The binder covers a largely hydrophobic surface on a DUF3226 domain-containing protein from Phocaeicola plebeius, a patch assembled from helices, strands and the loops between them. It is a 66-residue minibinder, and it meets this surface mostly with its own strands.

Target sequence: MTQIFIEARYEKTSEYVFLNTIIKELGFSATLQRINQELQSNGMQADGIFLFPNNTDDGIFENLLEKLMQKETHEQWLHCYSDYETCLGNHYLTPNLKGKLFTYISAQKTLSNTQRNKLGSGQWLFNDAQYWNLNAPELQPLKDFLCNNIS

Starting binder: MEIRSLEELYEFLDNLGDDALVLQIPLEKDDGREVTVIIANDGDDIYLFYLDDDGARRLFKIRRRR

The two are predicted to dock like this:
């Protein structure tokens, strides 16, 4: 039987481990146990481990970001995007989660020229309340982890 | 690889790939200090930075298995 290993690269000087984890074959608990075993095998111990999106569910960083979209404000966009995915059906590949997030933010007419110039160059200001709900309950587990574990 | 200033941090973020995602999280610590954590995902790696009044520091680099 073949299991998918989730490998984390970390710098030894770091006190915390953060992972994107797609837990297809191991499940959350087994993945966490494997990470702890790898740390012990390398003579390391993390002060805390956070698995995206919320340290409980399967998923990745993009799953968290999707939950942060301002869904009431941009209900029309969400509806149109759902129709787009339905239209593609089984005949075409649908965008992955990162592609959905890019399409969401790229569609915003309210981006400043500075913000629009940053699209595709690796720096998005996701703290803008017009686009991202930083008070969403889905972000709270990450906020709690950061507040409790980083001096 | 060490980032010690906001200018170095923004230069690093500007040089991430075209499909990078960056999230900035304002936090309030128990002692009332406000700090910012920046999480960047460039498709292969996740970077996490901690910003306070003294500057920026990198917390972790984590690579997920493809």
């Amino acid at each position: 039987m073949t299991q998918i290993f989730i490998e984390a690269r970390y710098e030894k000087t770091s006190e915390y481990v953060f992972l994107n984890t797609i837990i297809k074959e191991l499940g959350f608990s087994a993945t966490l146990q494997r990470i702890n075993q790898e740390l012990q095998s390398n003579g390391m111990q993390a002060d805390g481990i956070f698995l995206f999106p919320n340290n409980t569910d399967d998923g990745i960083f993009e799953n968290l970001l999707e939950k942060l979209m301002q869904k009431e404000t941009h209900e029309q966009w969400l509806h149109c995007y759902s129709d787009y995915e339905t239209c593609l059906g089984n005949h075409y590949l649908t965008p992955n989660l990162k592609g959905k997030l890019f399409t969401y933010i790229s569609a915003q007419k309210t981006l400043s020229n500075t913000q629009r110039n940053k699209l595709g160059s690796g720096q998005w200001l996701f703290n803008d309340a017009q686009y991202w709900n930083l008070n969403a309950p889905e972000l709270q587990p990450l906020k709690d982890f950061l507040c409790n574990n980083i001096s | 690889m060490e980032i010690r200033s906001l200018e170095e941090l923004y230069e690093f973020l500007d040089n991430l790939g075209d499909d990078a995602l960056v999230l900035q999280i304002p936090l309030e610590k128990d002692d009332g200090r406000e700090v910012t954590v920046i999480i960047a995902n460039d498709g292969d790696d996740i970077y996490l930075f901690y910003l306070d009044d003294d500057g920026a520091r990198r917390l972790f680099k984590i690579r997920r298995r493809r």

All the structures and binding effects here come from computation, with no laboratory measurement behind them. Each variant carries replacements in the binder and is compared with the parent, the best design up to that point.

## Variant 1: the first strand

Problem: Binder L23 rests against the target's F61, L65, L68 and F126. Should L23N be considered a gain-of-binding variant?

Solution: No, it is predicted to lose a great deal of binding, and no reliable pose emerges. Asparagine is close to leucine in size, but its amide needs hydrogen-bond partners, which these greasy side chains probably cannot supply.

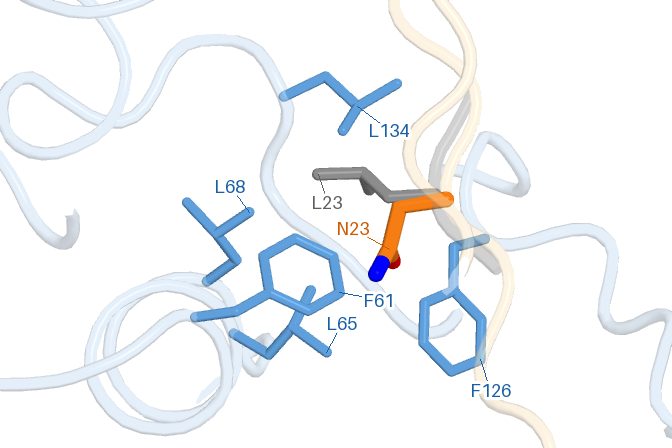
L23N laid onto the parent's pose near target F61, L65, L68 and F126, with the old side chain gray, the new one orange and target residues blue. Each close-up shows one of several predicted models, with close polar atoms joined by dashes; the text goes by what most predictions agree on, which may be fewer bonds.

## Variant 2: three strands

Problem: Binder L27 touches target K143, L146 and C147, I39 touches target F52 and F61, and I62 lies along target V17, F18 and L19. What does L27P+I39L+I62L do to the interaction?

Solution: It loosens the predicted interaction sharply, leaving the binder's placement uncertain. Proline is a natural suspect because it disrupts strand hydrogen bonding, but the three effects cannot be separated.

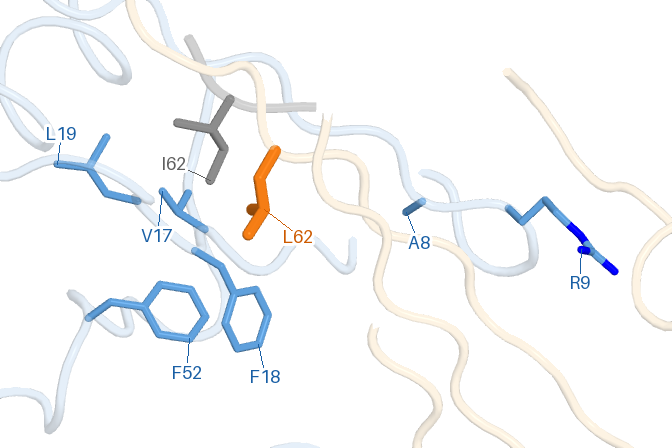
I62L beside target V17, F18, L19 and F52.

## Variant 3: the loops

Problem: Binder D18 grazes target F102, G120 and S121, D19 meets target K98 and F102, and R64 meets target N20. What consequence does D18L+D19M+R64N have for binding?

Solution: Predicted binding becomes weaker, with no trustworthy pose. Three charges disappear together, including one beside the target's positive K98, and any of them could matter.

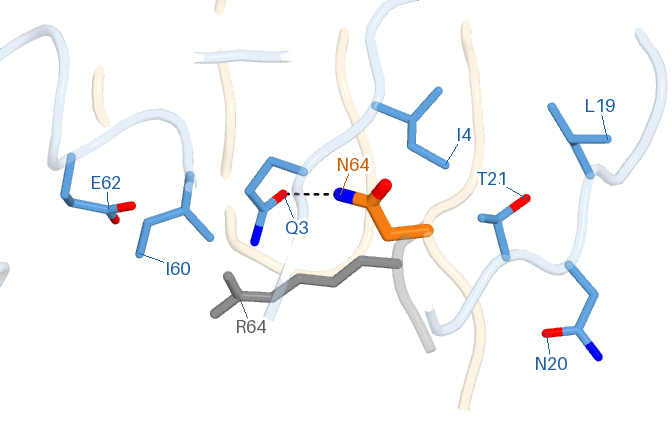
R64N near target L19, N20, T21 and E62.

## Variant 4: position 18

Problem: Binder D18 has only that faint contact with target F102, G120 and S121. Is my colleague right that D18T binds more poorly than the parent?

Solution: No, predicted binding is comparable, and the parent stays. Threonine brushes target S121 and G122, while binder R64 leaves target N20. The acid at this peripheral position seems dispensable.

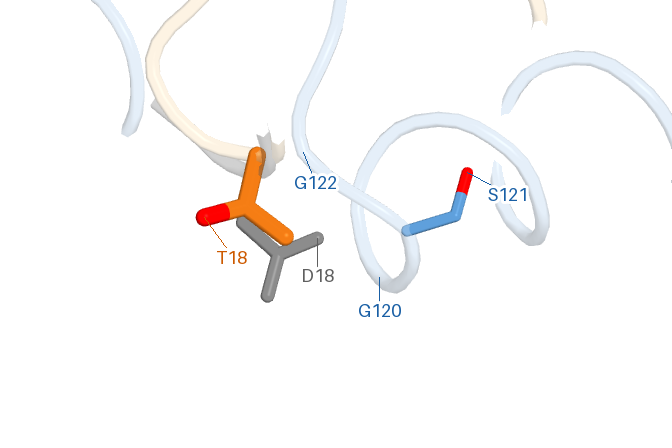
D18T next to target G120, S121 and G122.

## Variant 5: helix and strands

Problem: Binder Y10 skims target Q123, L27 sits on target K143, L146 and C147, and L59 sits on target I150. Tighter or looser binding after Y10F+L27A+L59F?

Solution: Much looser, in a prediction that settles on no clear pose. Alanine would leave much of L27's hydrophobic patch uncovered, though the new phenylalanines may share the blame.

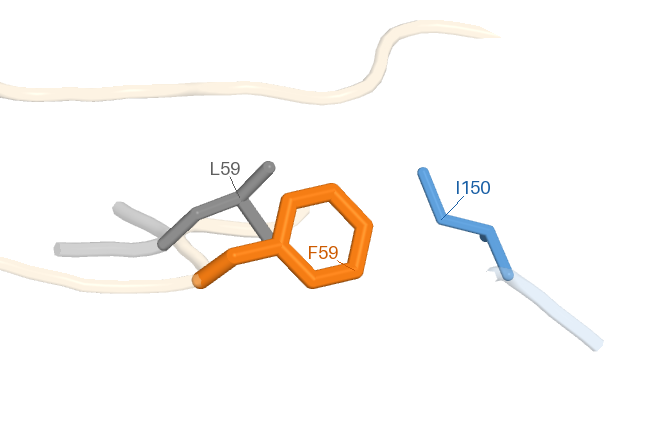
L59F beside target I150.

## Variant 6: position 13

Problem: Binder L13, in the helix, lightly touches target S121, G122 and Q123. Suppose someone swapped in L13N. Would that be an upgrade?

Solution: No, a predicted downgrade, without a dependable pose. Such light contacts hardly explain it. Perhaps leucine supports the binder's own fold, a job for which polar, helix-disfavoring asparagine is poorly suited.

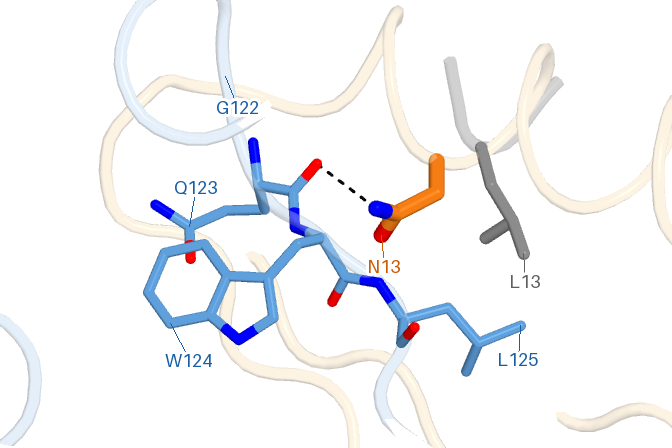
L13N near target G122, Q123, W124 and L125.

## Variant 7: position 29

Problem: Binder K29 hydrogen-bonds to the backbone of target I150. Should K29E be considered a gain-of-binding variant?

Solution: No, the predicted effect is neutral, and the parent stays. Glutamate gives up the bond and only grazes target S151. The pose shifts, trading some contacts for others, such as binder I39 against target L142. Neither the positive charge nor its hydrogen bond appears essential.

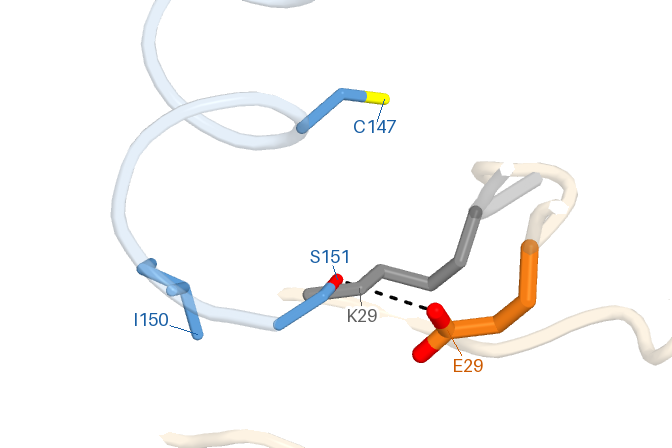
K29E near target C147, I150 and S151.

## Variant 8: the fourth strand

Problem: Binder R58 has no steady target contact, F60 lies across target E15, Y16, V17 and F18, and R63 sits near the like-charged target R9. What does R58F+F60A+R63P do to the interaction?

Solution: It loosens the modelled interaction, and the pose becomes doubtful. Any relief of charge repulsion may be outweighed by a proline distorting the strand, but no replacement is tested alone here.

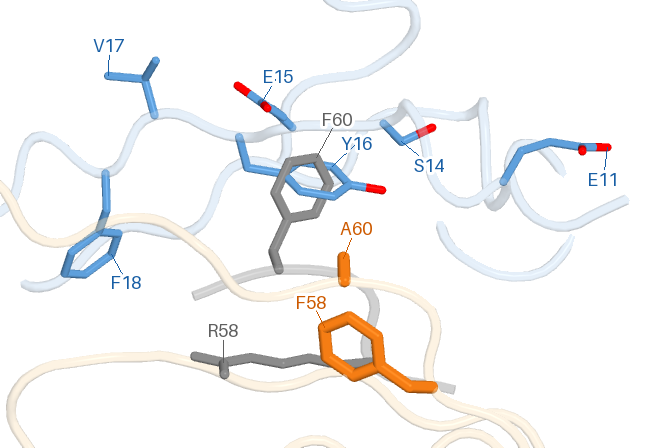
F60A and R58F near target E15, Y16, V17 and F18.

## Variant 9: position 22

Problem: Binder V22 leans on target G122. What consequence does V22S have for binding?

Solution: Essentially none is predicted, so V22 stays. Serine meets target L125, and binder L13 gains a backbone hydrogen bond with target G122. Binder K29 loses its bond to target I150, while L48 and F60 leave target F18. The gains and losses may simply cancel.

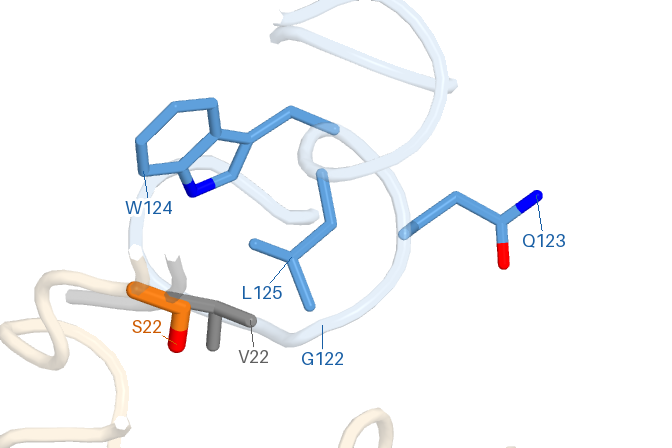
V22S alongside target G122, Q123, W124 and L125.

## Variant 10: position 14

Problem: Binder D14, in the helix, just reaches target S121 and Q123. My colleague thinks D14I binds more poorly than the parent. Is that true?

Solution: No, computed binding is comparable, and the parent is kept. Isoleucine finds no lasting partner, and in a shifted pose binder L48 and F60 shed some contacts. Added hydrophobicity probably earns little where there is nothing to bury it against.

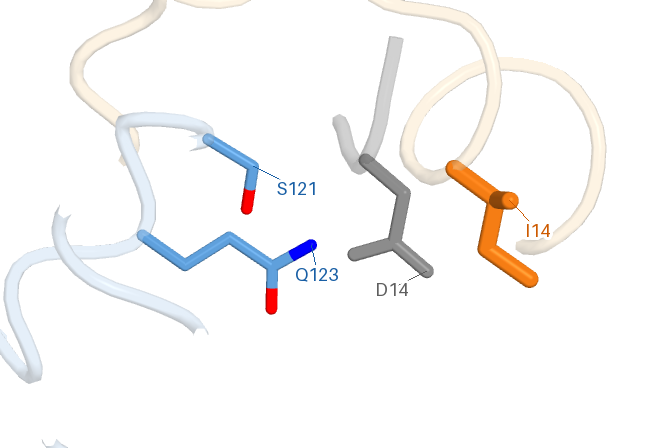
D14I near target S121 and Q123.

## Variant 11: the third strand

Problem: Binder I46 touches target N20. Tighter or looser binding after I46F?

Solution: Tighter, by prediction, and this variant becomes the parent. Phenylalanine keeps target N20 and also reaches L19, F52 and F61. The longer, flat side chain likely fills hydrophobic space that isoleucine cannot reach. That seems to outweigh binder L23 leaving target L68, and binder F60 and I62 leaving target F18.

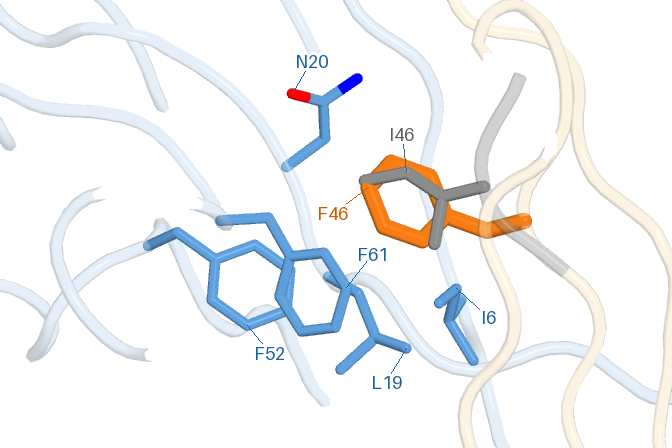
I46F among target L19, N20, F52 and F61.

## Variant 12: positions 14, 16 and 46

Problem: Binder D14 now skims target K118 and Q123, L16 has no regular partner, and F46 nestles against target L19, N20, F52 and F61. Would swapping in D14E+L16M+F46W be an upgrade?

Solution: No, a large predicted downgrade. E14 forms a salt bridge with target K118 and M16 brushes target S121, but W46 retains only target F52 and F61. The pose moves, pulling binder L21 off target L65 and F126, and binder Q24 off target N127. Tryptophan may be too bulky, although its effect is not isolated.

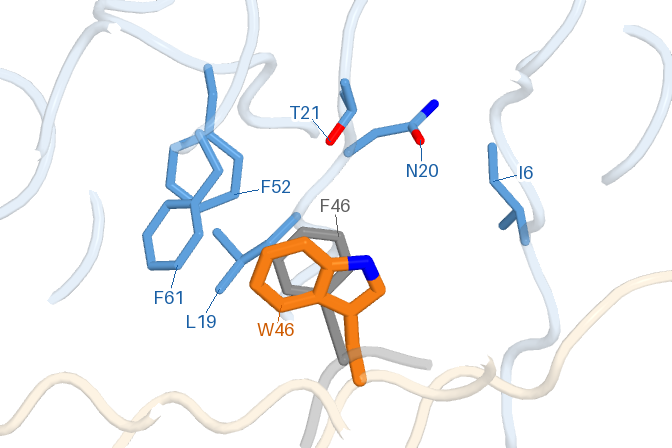
F46W near target L19, N20, F52 and F61.

## Variant 13: the second strand

Problem: In this parent, binder I39 contacts target F61 and L142. Should I39L be considered a gain-of-binding variant?

Solution: No, modelled binding is neutral, and I39 stays. Leucine contacts target F52 and F61, and the shifted pose brings binder L23 to target L68 and binder L48 to target L146. Either isomer seems to suit this hydrophobic spot, which hints that variant 2 suffered from its other replacements.

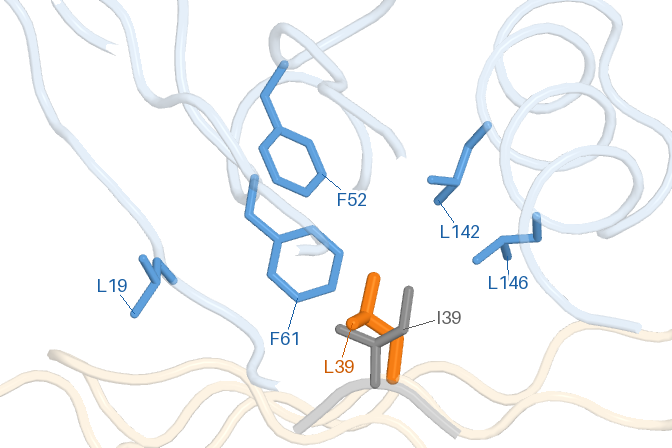
I39L among target F52, F61, L142 and L146.

## Variant 14: position 60

Problem: Binder F60 now rests on target Y16 alone. What does F60S do to the interaction?

Solution: It tightens the predicted interaction, and F60S joins I46F in the parent. The pose shifts and serine only skims target F5, so the contacts do not explain the gain. Losing the ring may let the strand settle differently. It also suggests that ring loss alone need not explain variant 8.

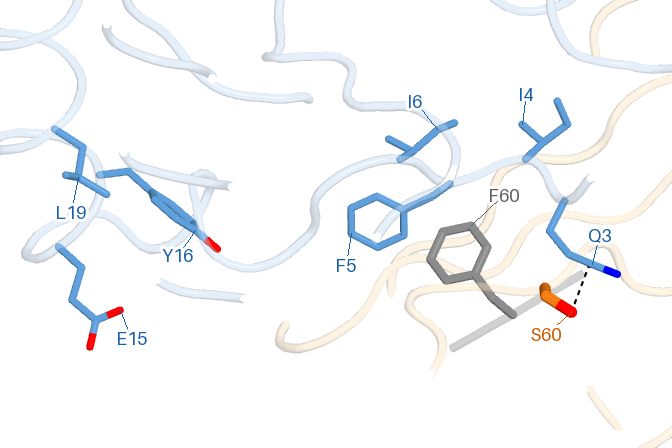
F60S near target F5, E15 and Y16.

## Variant 15: along the first strand

Problem: Binder L21 is surrounded by target F61, E62, L65, K98, W124 and F126. Binder Q24 hydrogen-bonds to target N127, and L27 covers target K143, L146 and C147. What consequence does L21M+Q24I+L27A have for binding?

Solution: Predicted binding becomes far weaker, and no convincing pose remains. The replacements reshape a well-enclosed side chain, remove a hydrogen-bonding amide and shrink a hydrophobic contact, all plausible costs.

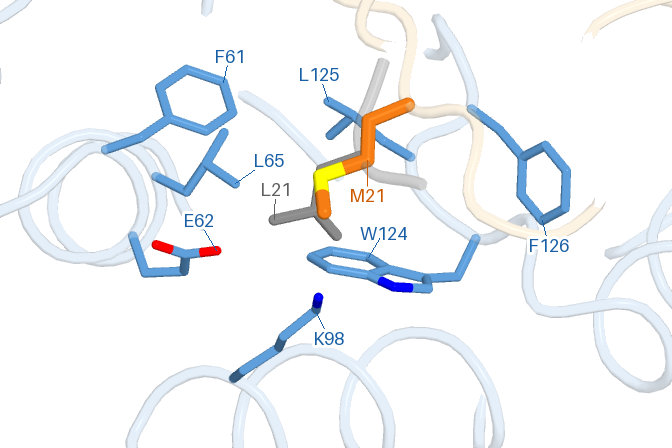
L21M among target F61, L65, W124 and F126.

## Variant 16: positions 29, 46 and 65

Problem: Binder K29 bonds to the backbone of target I150, F46 sits against target F52 and F61, and R65 makes a backbone hydrogen bond with target G43. Does K29Y+F46R+R65H bind more poorly than the parent, as my colleague thinks?

Solution: Yes, the prediction sides with your colleague. In a shifted pose, Y29 keeps the hydrogen bond and lies on target C147 and I150, but R46 loses target F61 and H65 has no stable contact. Placing a charge in the aromatic patch is one likely cost.

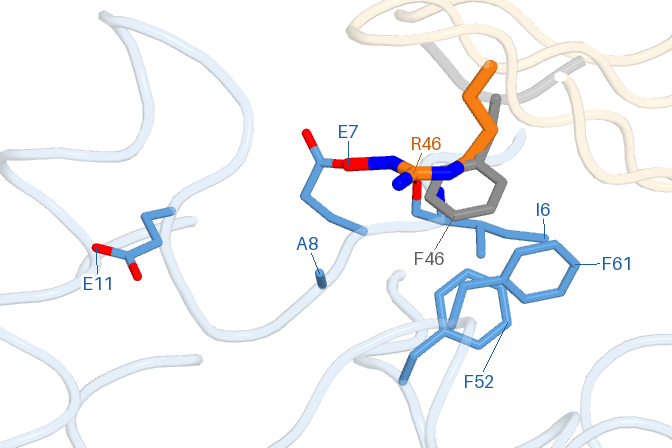
F46R near target F52 and F61.

## Variant 17: position 62

Problem: Binder I62 now touches target M44. Tighter or looser binding after I62S?

Solution: Neither, really, in the model, so I62 stays. Serine hydrogen-bonds to the backbone of target F18, while the pose shifts and binder L23 leaves target F126. The polar bond may roughly repay the lost packing.

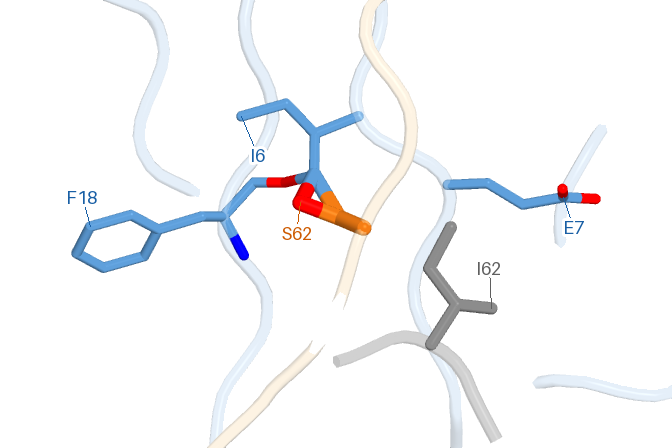
I62S near target I6, E7 and F18, with the old binder laid onto the new pose.

## Variant 18: positions 29, 45 and 58

Problem: Binder K29 still bonds to the backbone of target I150, while D45 and R58 have no consistent target partners. Suppose someone swapped in K29M+D45F+R58F. Would that be an upgrade?

Solution: Yes, a large predicted upgrade, and all three pass into the parent. M29 settles on target C147, but neither phenylalanine holds a target contact. With the pose shifted, binder D19 hydrogen-bonds to target W124, I39 reaches target L19, and L48 reaches target V17. Methionine plausibly suits the nonpolar cysteine and the rings may act indirectly, but credit belongs to the set.

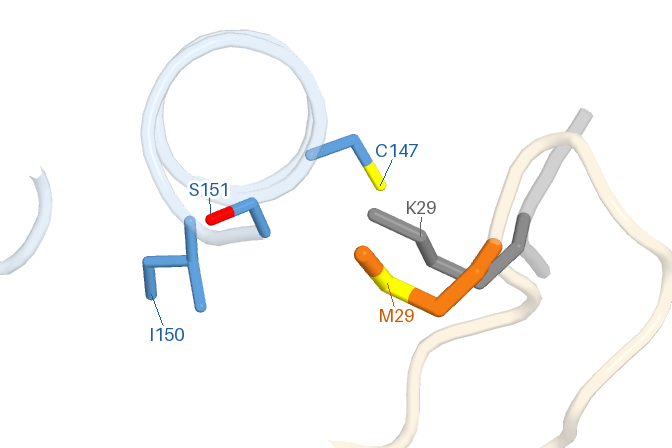
K29M beside target C147, I150 and S151.

## Variant 19: positions 14, 27 and 64

Problem: Binder D14 grazes target Q123, L27 covers target K143, L146 and C147, and R64 now forms a salt bridge with target E62. Should D14Q+L27F+R64V be considered a gain-of-binding variant?

Solution: No, the predicted loss is large. F27 keeps leucine's partners, but Q14 has none that last and V64 merely brushes target N20. As the pose moves, binder D19 loses its hydrogen bonds to target G122 and W124, and M29 leaves target C147. The missing salt bridge and crowding by the ring could both contribute.

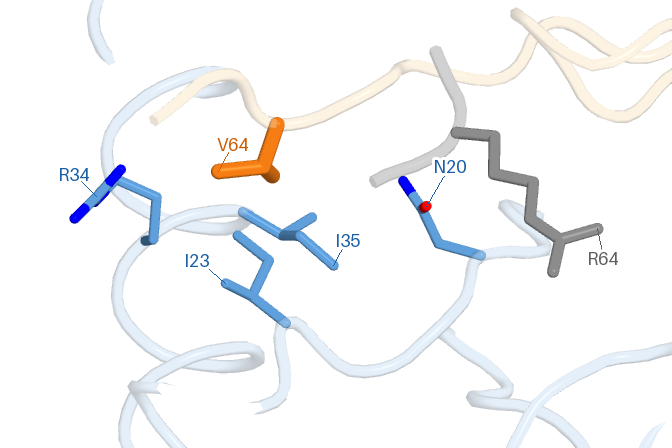
R64V near target N20, I23, R34 and I35, with the old binder laid onto the new pose.

## What the target wants

The best design is variant 18, carrying K29M+D45F+I46F+R58F+F60S. It is predicted to bind far better than the starting binder, with a confidently modelled interface.

Final binder: MEIRSLEELYEFLDNLGDDALVLQIPLEMDDGREVTVIIANDGDFFYLFYLDDDGARFLSKIRRRR

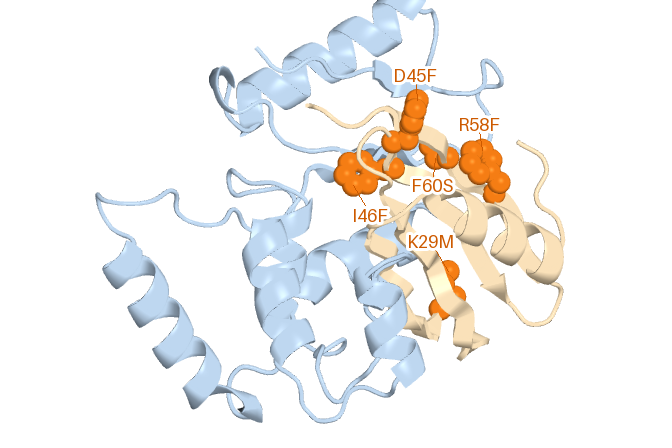
The final complex, with the target pale blue, the binder pale orange and side chains that differ from the start as orange spheres.

The predictions favor a hydrophobic center. Binder L21 and L23 cover target F61 and L65, isoleucine or leucine suits binder position 39, and phenylalanine at 46 reaches target F52 and F61. Binder I25, L27 and M29 follow the target helix from L142 to C147. Every variant that replaces L27 fares far worse, though always alongside other replacements.

Around that center, the predictions favor polar contacts: binder D19 with target W124, Q24 with target N127, R64 with target E62, and backbone bonds from binder A20 and V22 to the target strand at W124 and F126. Serine is preferred to phenylalanine at binder position 60, where it bonds to the backbone of target V17 in the final model. Binder positions 14, 18, 22 and 62 each tolerate the single replacement tried, while F45 and F58 are supported only together with M29.

The clearest thing to avoid is asparagine in place of binder L23 or L13. On weaker evidence from combined replacements, the predictions also discourage prolines in the strands, tryptophan or arginine at 46, and giving up the arginine at 64.